Designing an antibody against a ribonucleotide reductase stimulatory protein

An isoleucine sits beside a tryptophan on a helix of the target, offering a greasy patch amid polar loops and charged side chains. The target is a ribonucleotide reductase stimulatory protein from Bacillaceae, and the binder is an antibody Fv made of VH and VL chains.

Target sequence: MKILFDSRTGNVKRFTEKLPFECEQITESSCVDEPYVLLTYTTGFGDLSPRTRQFLESNHRWLVAVAASGNRIWGDRFARSADLIATMYHVPILHKFELSGTATDVAHFIQEVHSIDNTNAKLSTKVGSA

Starting design: VH: EVQLVQSGAEVKKPGSSVKVSCKASGGSFSYSLISWVRQAPGQGLEWMGAIVHILGYTNYAQKFQGRVTITADESTSTAYMELSSLRSEDTAVYYCARQELEETGEWYWGQGTLVTVSS VL: NFMLTQPHSVSESPGKTVTISCTRSSGNIGSDVYQWYQQRPGSAPTTVIYENDQRPSGVPDRFSGSIDSSSNSASLTISGLKTEDEADYYCQSFLSISLRLIFGGGTKLTVL

Backbone model:
Amino acid sequence: MKILFDSRTGNVKRFTEKLPFECEQITESSCVDEPYVLLTYTTGFGDLSPRTRQFLESNHRWLVAVAASGNRIWGDRFARSADLIATMYHVPILHKFELSGTATDVAHFIQEVHSIDNTNAKLSTKVGSA
Amino acid sequence: EVQLVQSGAEVKKPGSSVKVSCKASGGSFSYSLISWVRQAPGQGLEWMGAIVHILGYTNYAQKFQGRVTITADESTSTAYMELSSLRSEDTAVYYCARQELEETGEWYWGQGTLVTVSS
Amino acid sequence: NFMLTQPHSVSESPGKTVTISCTRSSGNIGSDVYQWYQQRPGSAPTTVIYENDQRPSGVPDRFSGSIDSSSNSASLTISGLKTEDEADYYCQSFLSISLRLIFGGGTKLTVL
């Protein structure tokens, strides 16, 4: 599974450095034509980053799932960027974590990605058997 | 650059109160968590309480509940810790420590304020 | 809540490596992240490691941090010890919902 991320202060970047996946930071020129998971951060009072918003306008077709960093201090708005993306593009939220995440957050995210890969493999096998 | 400058040393009598200030510069004060930690002579670091000003959220260690009040003034970028009903065992260096919300998880410390409680 | 336990003191010679442990009393070490502070006599603490293994700008790369699930502990490792490293060292975890800081008892490092 391809992992793309958006990071402002390094929190999401540091989370991705703990993963056993190849992870790529999105840029203004990023263009994706294969299934991917997006890791992003949450701004201010629970909003999308401008870069994440712009990226998804052109690249949402292949988005499979989302995860987001936030801070639990924000209560109902904790990692709300993931909720916004999930609502806009009808994708599952794999995980919400604080700042750069704990080792438990990393383990959980890895498990969720493997669960998606298993589901996609079953769907591909089903389609290919026709 | 993030800096925290605290008020000067104080000498207090038992039963009185002390209010220590912590002026922040750099970063966003509204989006800061300001924590108060004390250190008695020859002892370790002891958490007292903290405030997140933009959320209006304050919490205190159980040991100090009822004696400590933490406030903030956004217009001056200053946090305050007031400890009442002082006893000799409250003699310590009082520190403020700051973390910026939605920034790195790094903590910055003030220089400390010695409060001496003696009769 | 949990406690963080550190050895009271450690000592080692200049140029050698020392590791200071920080053992969590309950729950998994991986449920939180850990900071390390250096404090010289008469001075405020300064951060040498945050979020388990990250160095602030200006902290030498001979300072490193790690966690270990088998011992349920965090560790600060200082290689190439210098006499200026002689200080007290505190580990700390932060509970964001309650705003609570949990500190270890501190370790006095002597460089002889």

Every structure and outcome here is a prediction, with no experimental measurement behind it. Numbering runs sequentially along each chain, not by an antibody scheme. Each candidate is compared with the parent sequence, the best design up to that point.

VH L101, in CDR-H3, rests against that isoleucine, target I73. Should L101->Y be considered a downgrade from the parent sequence? Yes, a predicted downgrade. The candidate has no reliable modelled placement, so its contacts are unknown. Tyrosine's rigid ring and polar hydroxyl may fit this patch less well than leucine's branched hydrocarbon.

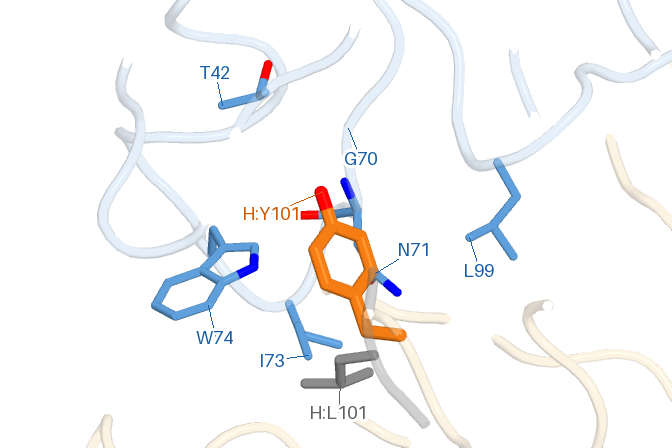
VH L101->Y near target N71, I73 and W74, with the old side chain gray, the new one orange and target residues blue. The close-ups each come from a single predicted structure, whose polar contacts are dashed; the text goes by what most predictions agree on, which may be fewer bonds.

VL S96, in CDR-L3, hydrogen bonds to target E98. Does S96->D leave binding unchanged? No, predicted binding goes down, and the arrangement of the complex becomes uncertain. A likely reason is that aspartate removes a hydrogen bond donor and puts a negative charge beside the glutamate.

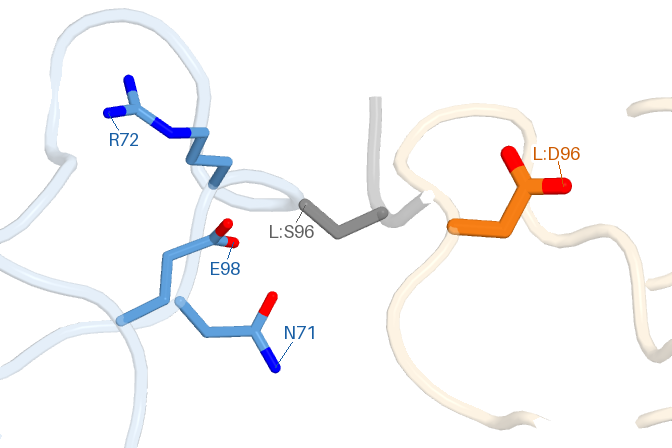
VL S96->D near target N71, R72 and E98.

VL G30, in CDR-L1, uses its backbone to hydrogen bond with target T102, A103 and T104. Is binding preserved in the G30->P candidate? No, it is predicted to be reduced, and no dependable pose emerges. Proline lacks a backbone NH and restricts the chain's shape, so it probably disrupts this close approach.

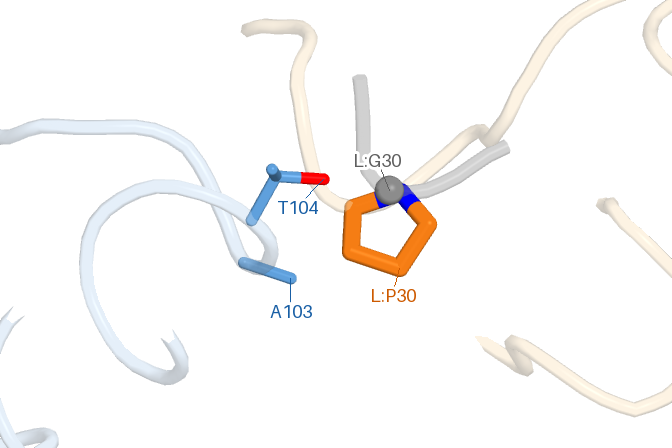
VL G30->P, laid onto the parent sequence's pose, near target A103 and T104.

VL V33, also in CDR-L1, leans on target T102. Does V33->S weaken or strengthen the association? It weakens the modelled association and leaves the binding geometry unresolved. Serine may be too small to supply the contact that valine makes with the threonine.

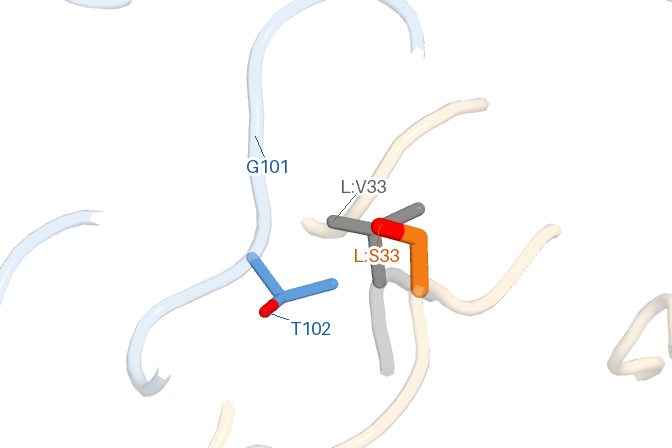
VL V33->S near target G101 and T102.

Suppose someone claims that VL S96->N, replacing the serine that bonds to target E98, makes a better binder. Agree or disagree? Disagree; it is predicted to bind worse, with no trustworthy pose. Asparagine is neutral, so charge alone cannot explain both losses here. The position probably suits serine's small size and hydroxyl geometry.

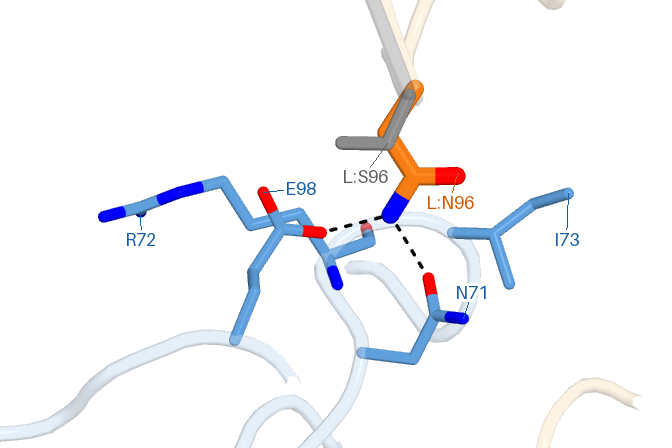
VL S96->N near target R72, I73 and E98.

VH L101->H puts an imidazole in place of the leucine touching target I73. Is this a downgrade? Yes, the computed result is worse, and the new contacts cannot be assigned. Together with the tyrosine result, this suggests that a ring bearing polar atoms is a poor substitute for an aliphatic side chain here.

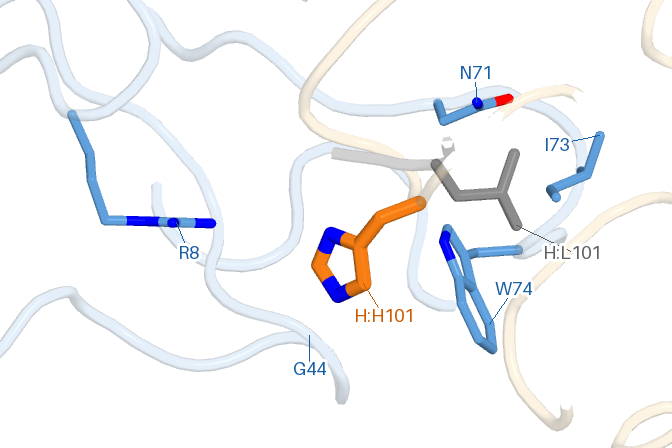
VH L101->H near target N71, I73 and W74.

VH V52, in CDR-H2, also lies against target I73. Does V52->W leave binding unchanged? No, predicted binding drops sharply, and the antibody has no clear placement on the target. The large indole plausibly overfills a space that accommodates valine.

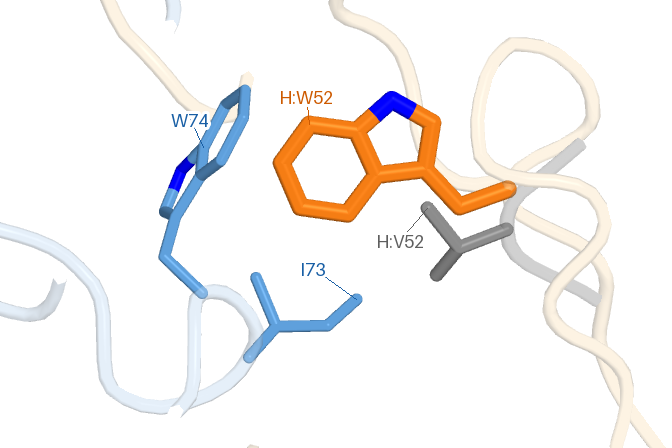
VH V52->W near target I73 and W74.

VH V52->M exchanges the same valine, beside target I73, for a flexible, unbranched side chain. Is binding preserved? No, it is predicted to fall, again without a reliable pose. Hydrophobicity alone seems insufficient, and valine's compact shape may matter.

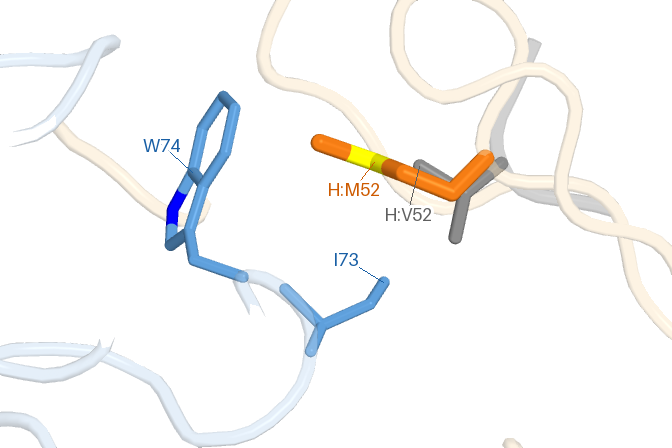
VH V52->M near target I73 and W74.

VL D32, in CDR-L1, only grazes target T102. Does D32->H weaken or strengthen the association? It strengthens the predicted association, and this candidate becomes the parent sequence. Histidine makes similarly faint contact with T102, so the contacts do not explain the gain.

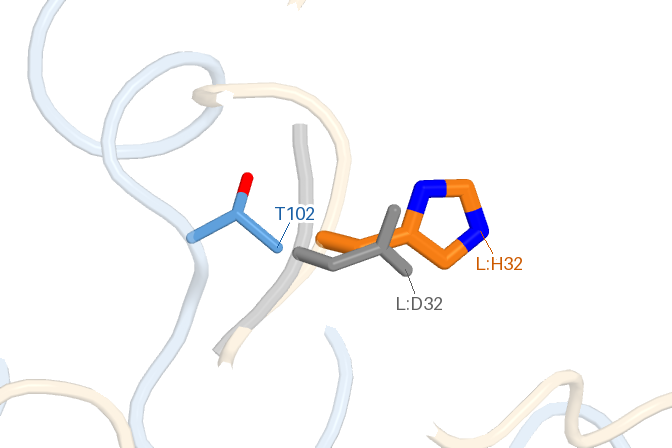
VL D32->H near target T102.

VH T104, in CDR-H3, sits against target R14. Would you agree that VH T104->G makes a better binder? Yes, it is predicted to bind better, and the mutation is carried forward alongside VL H32. The glycine merely brushes target L99, but contacts shift elsewhere. VH Y57 now meets target I73, the backbone of VH E102 trades a hydrogen bond with target R8 for one with target N11, and VH E103 loses its salt bridge to R8. Glycine's flexibility may let the loop settle into a better overall fit.

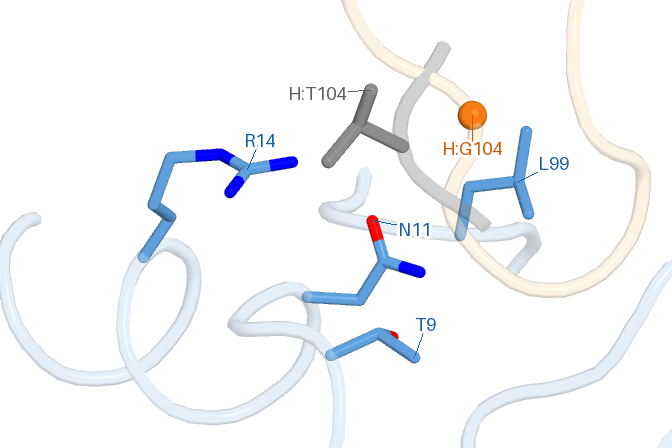
VH T104->G near target T9, N11, R14 and L99.

VL V33->N replaces the valine touching target T102 with an amide side chain. Should this count as a downgrade? No, it is a predicted upgrade, and it joins the parent sequence. Asparagine keeps the contact with T102 and adds a hydrogen bond to the backbone of target G101. It may have the reach that serine lacks, although the serine candidate comes from an earlier parent sequence.

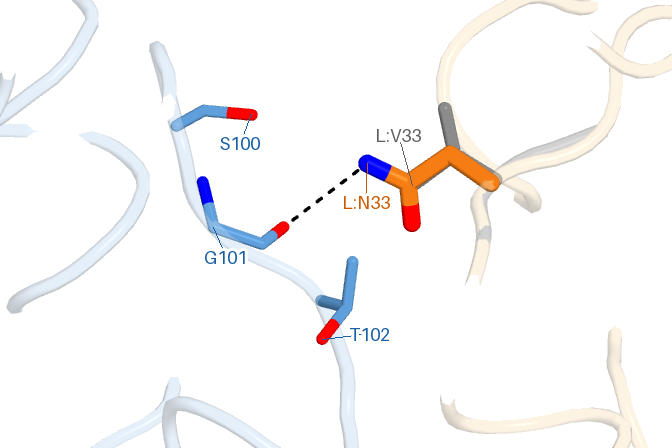
VL V33->N near target S100, G101 and T102.

In the current parent sequence, VH V52 has no consistent contact with the target. Does V52->Y leave binding unchanged? No, computed binding goes down. Tyrosine reaches target I73, but VH L101 loses both its contact with I73 and its backbone hydrogen bond to target N71. VH E102 also loses its bond to the backbone of target G44. The ring seems to displace CDR-H3, which fits the losses with the other larger residues at this position.

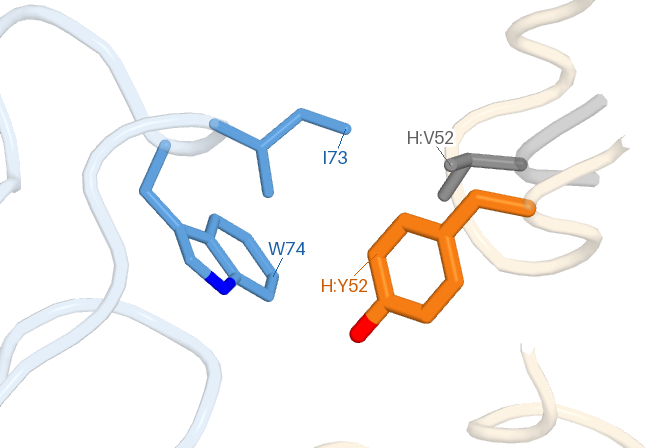
VH V52->Y near target I73 and W74.

VL S31, in CDR-L1, hydrogen bonds through its backbone to target T104. Is binding preserved with S31->D? Yes, predicted binding is essentially preserved, and the parent sequence keeps its serine. Aspartate also hydrogen bonds to that threonine, so one polar contact may simply stand in for another.

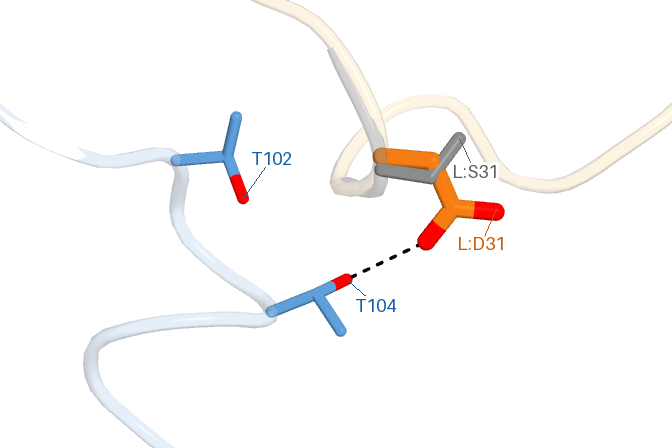
VL S31->D near target T102 and T104.

VH Y31, in CDR-H1, rests on target W74. Does Y31->R weaken or strengthen the association? It is predicted to do neither, so the tyrosine stays. Arginine gives up the tryptophan contact and only skims target F45, suggesting that the aromatic pairing contributes little or that its loss is offset.

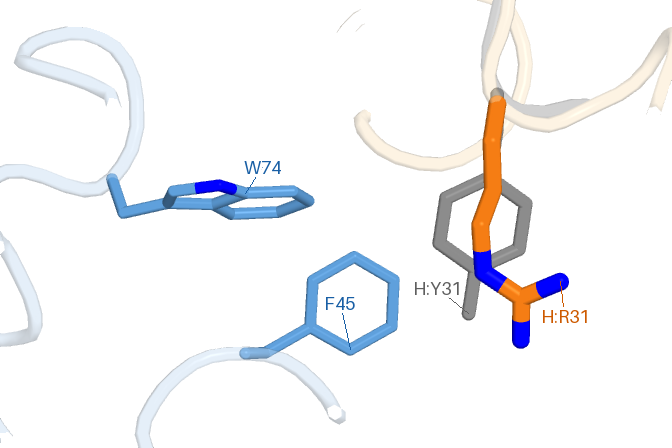
VH Y31->R near target F45 and W74.

The best design overall combines VL D32->H, VH T104->G and VL V33->N. It is predicted to bind far better than the starting design, and its interface is modelled with confidence.

Final design: VH: EVQLVQSGAEVKKPGSSVKVSCKASGGSFSYSLISWVRQAPGQGLEWMGAIVHILGYTNYAQKFQGRVTITADESTSTAYMELSSLRSEDTAVYYCARQELEEGGEWYWGQGTLVTVSS VL: NFMLTQPHSVSESPGKTVTISCTRSSGNIGSHNYQWYQQRPGSAPTTVIYENDQRPSGVPDRFSGSIDSSSNSASLTISGLKTEDEADYYCQSFLSISLRLIFGGGTKLTVL

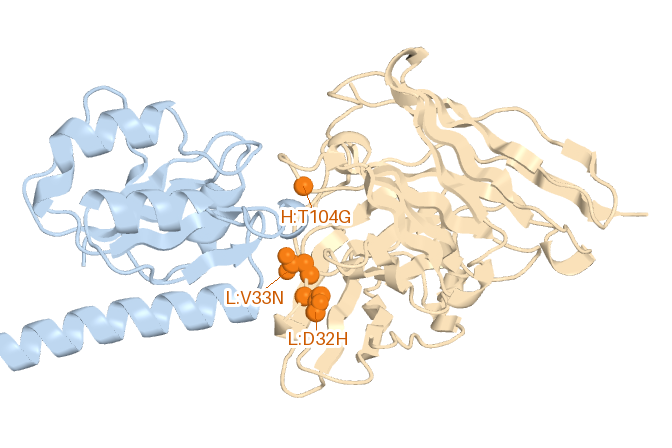
The whole final complex, with the target pale blue, the binder pale orange and the side chains that differ from the start as orange spheres.

The predictions favor a binder that covers target I73 and W74 with hydrophobic side chains and meets the surrounding loops with hydrogen bonds. VH L55, Y57 and L101 gather around I73, with leucine preferred to tyrosine or histidine at position 101. VH L55 and Y31 cover W74, although position 31 tolerates arginine. VH position 52 is best kept a compact valine, even where it makes no steady contact.

Along target G101 to T104, the predictions favor glycine at VL 30 for backbone bonding, serine or aspartate at VL 31, histidine over aspartate at VL 32, and asparagine at VL 33 for both packing and a hydrogen bond. In CDR-H3 they favor glycine at VH 104, with VH E102 pairing with target R8 and the backbones of VH E102 and E103 bonding to target N11. The small hydroxyl side chain of VL S96 suits target E98. VL E51 forms a salt bridge with target R14 and VL I97 lies against target R72, though neither position is varied here.

The changes to avoid, according to the predictions, are added bulk at VH 52, polar rings at VH 101, proline at VL 30, serine at VL 33, and aspartate or asparagine at VL 96.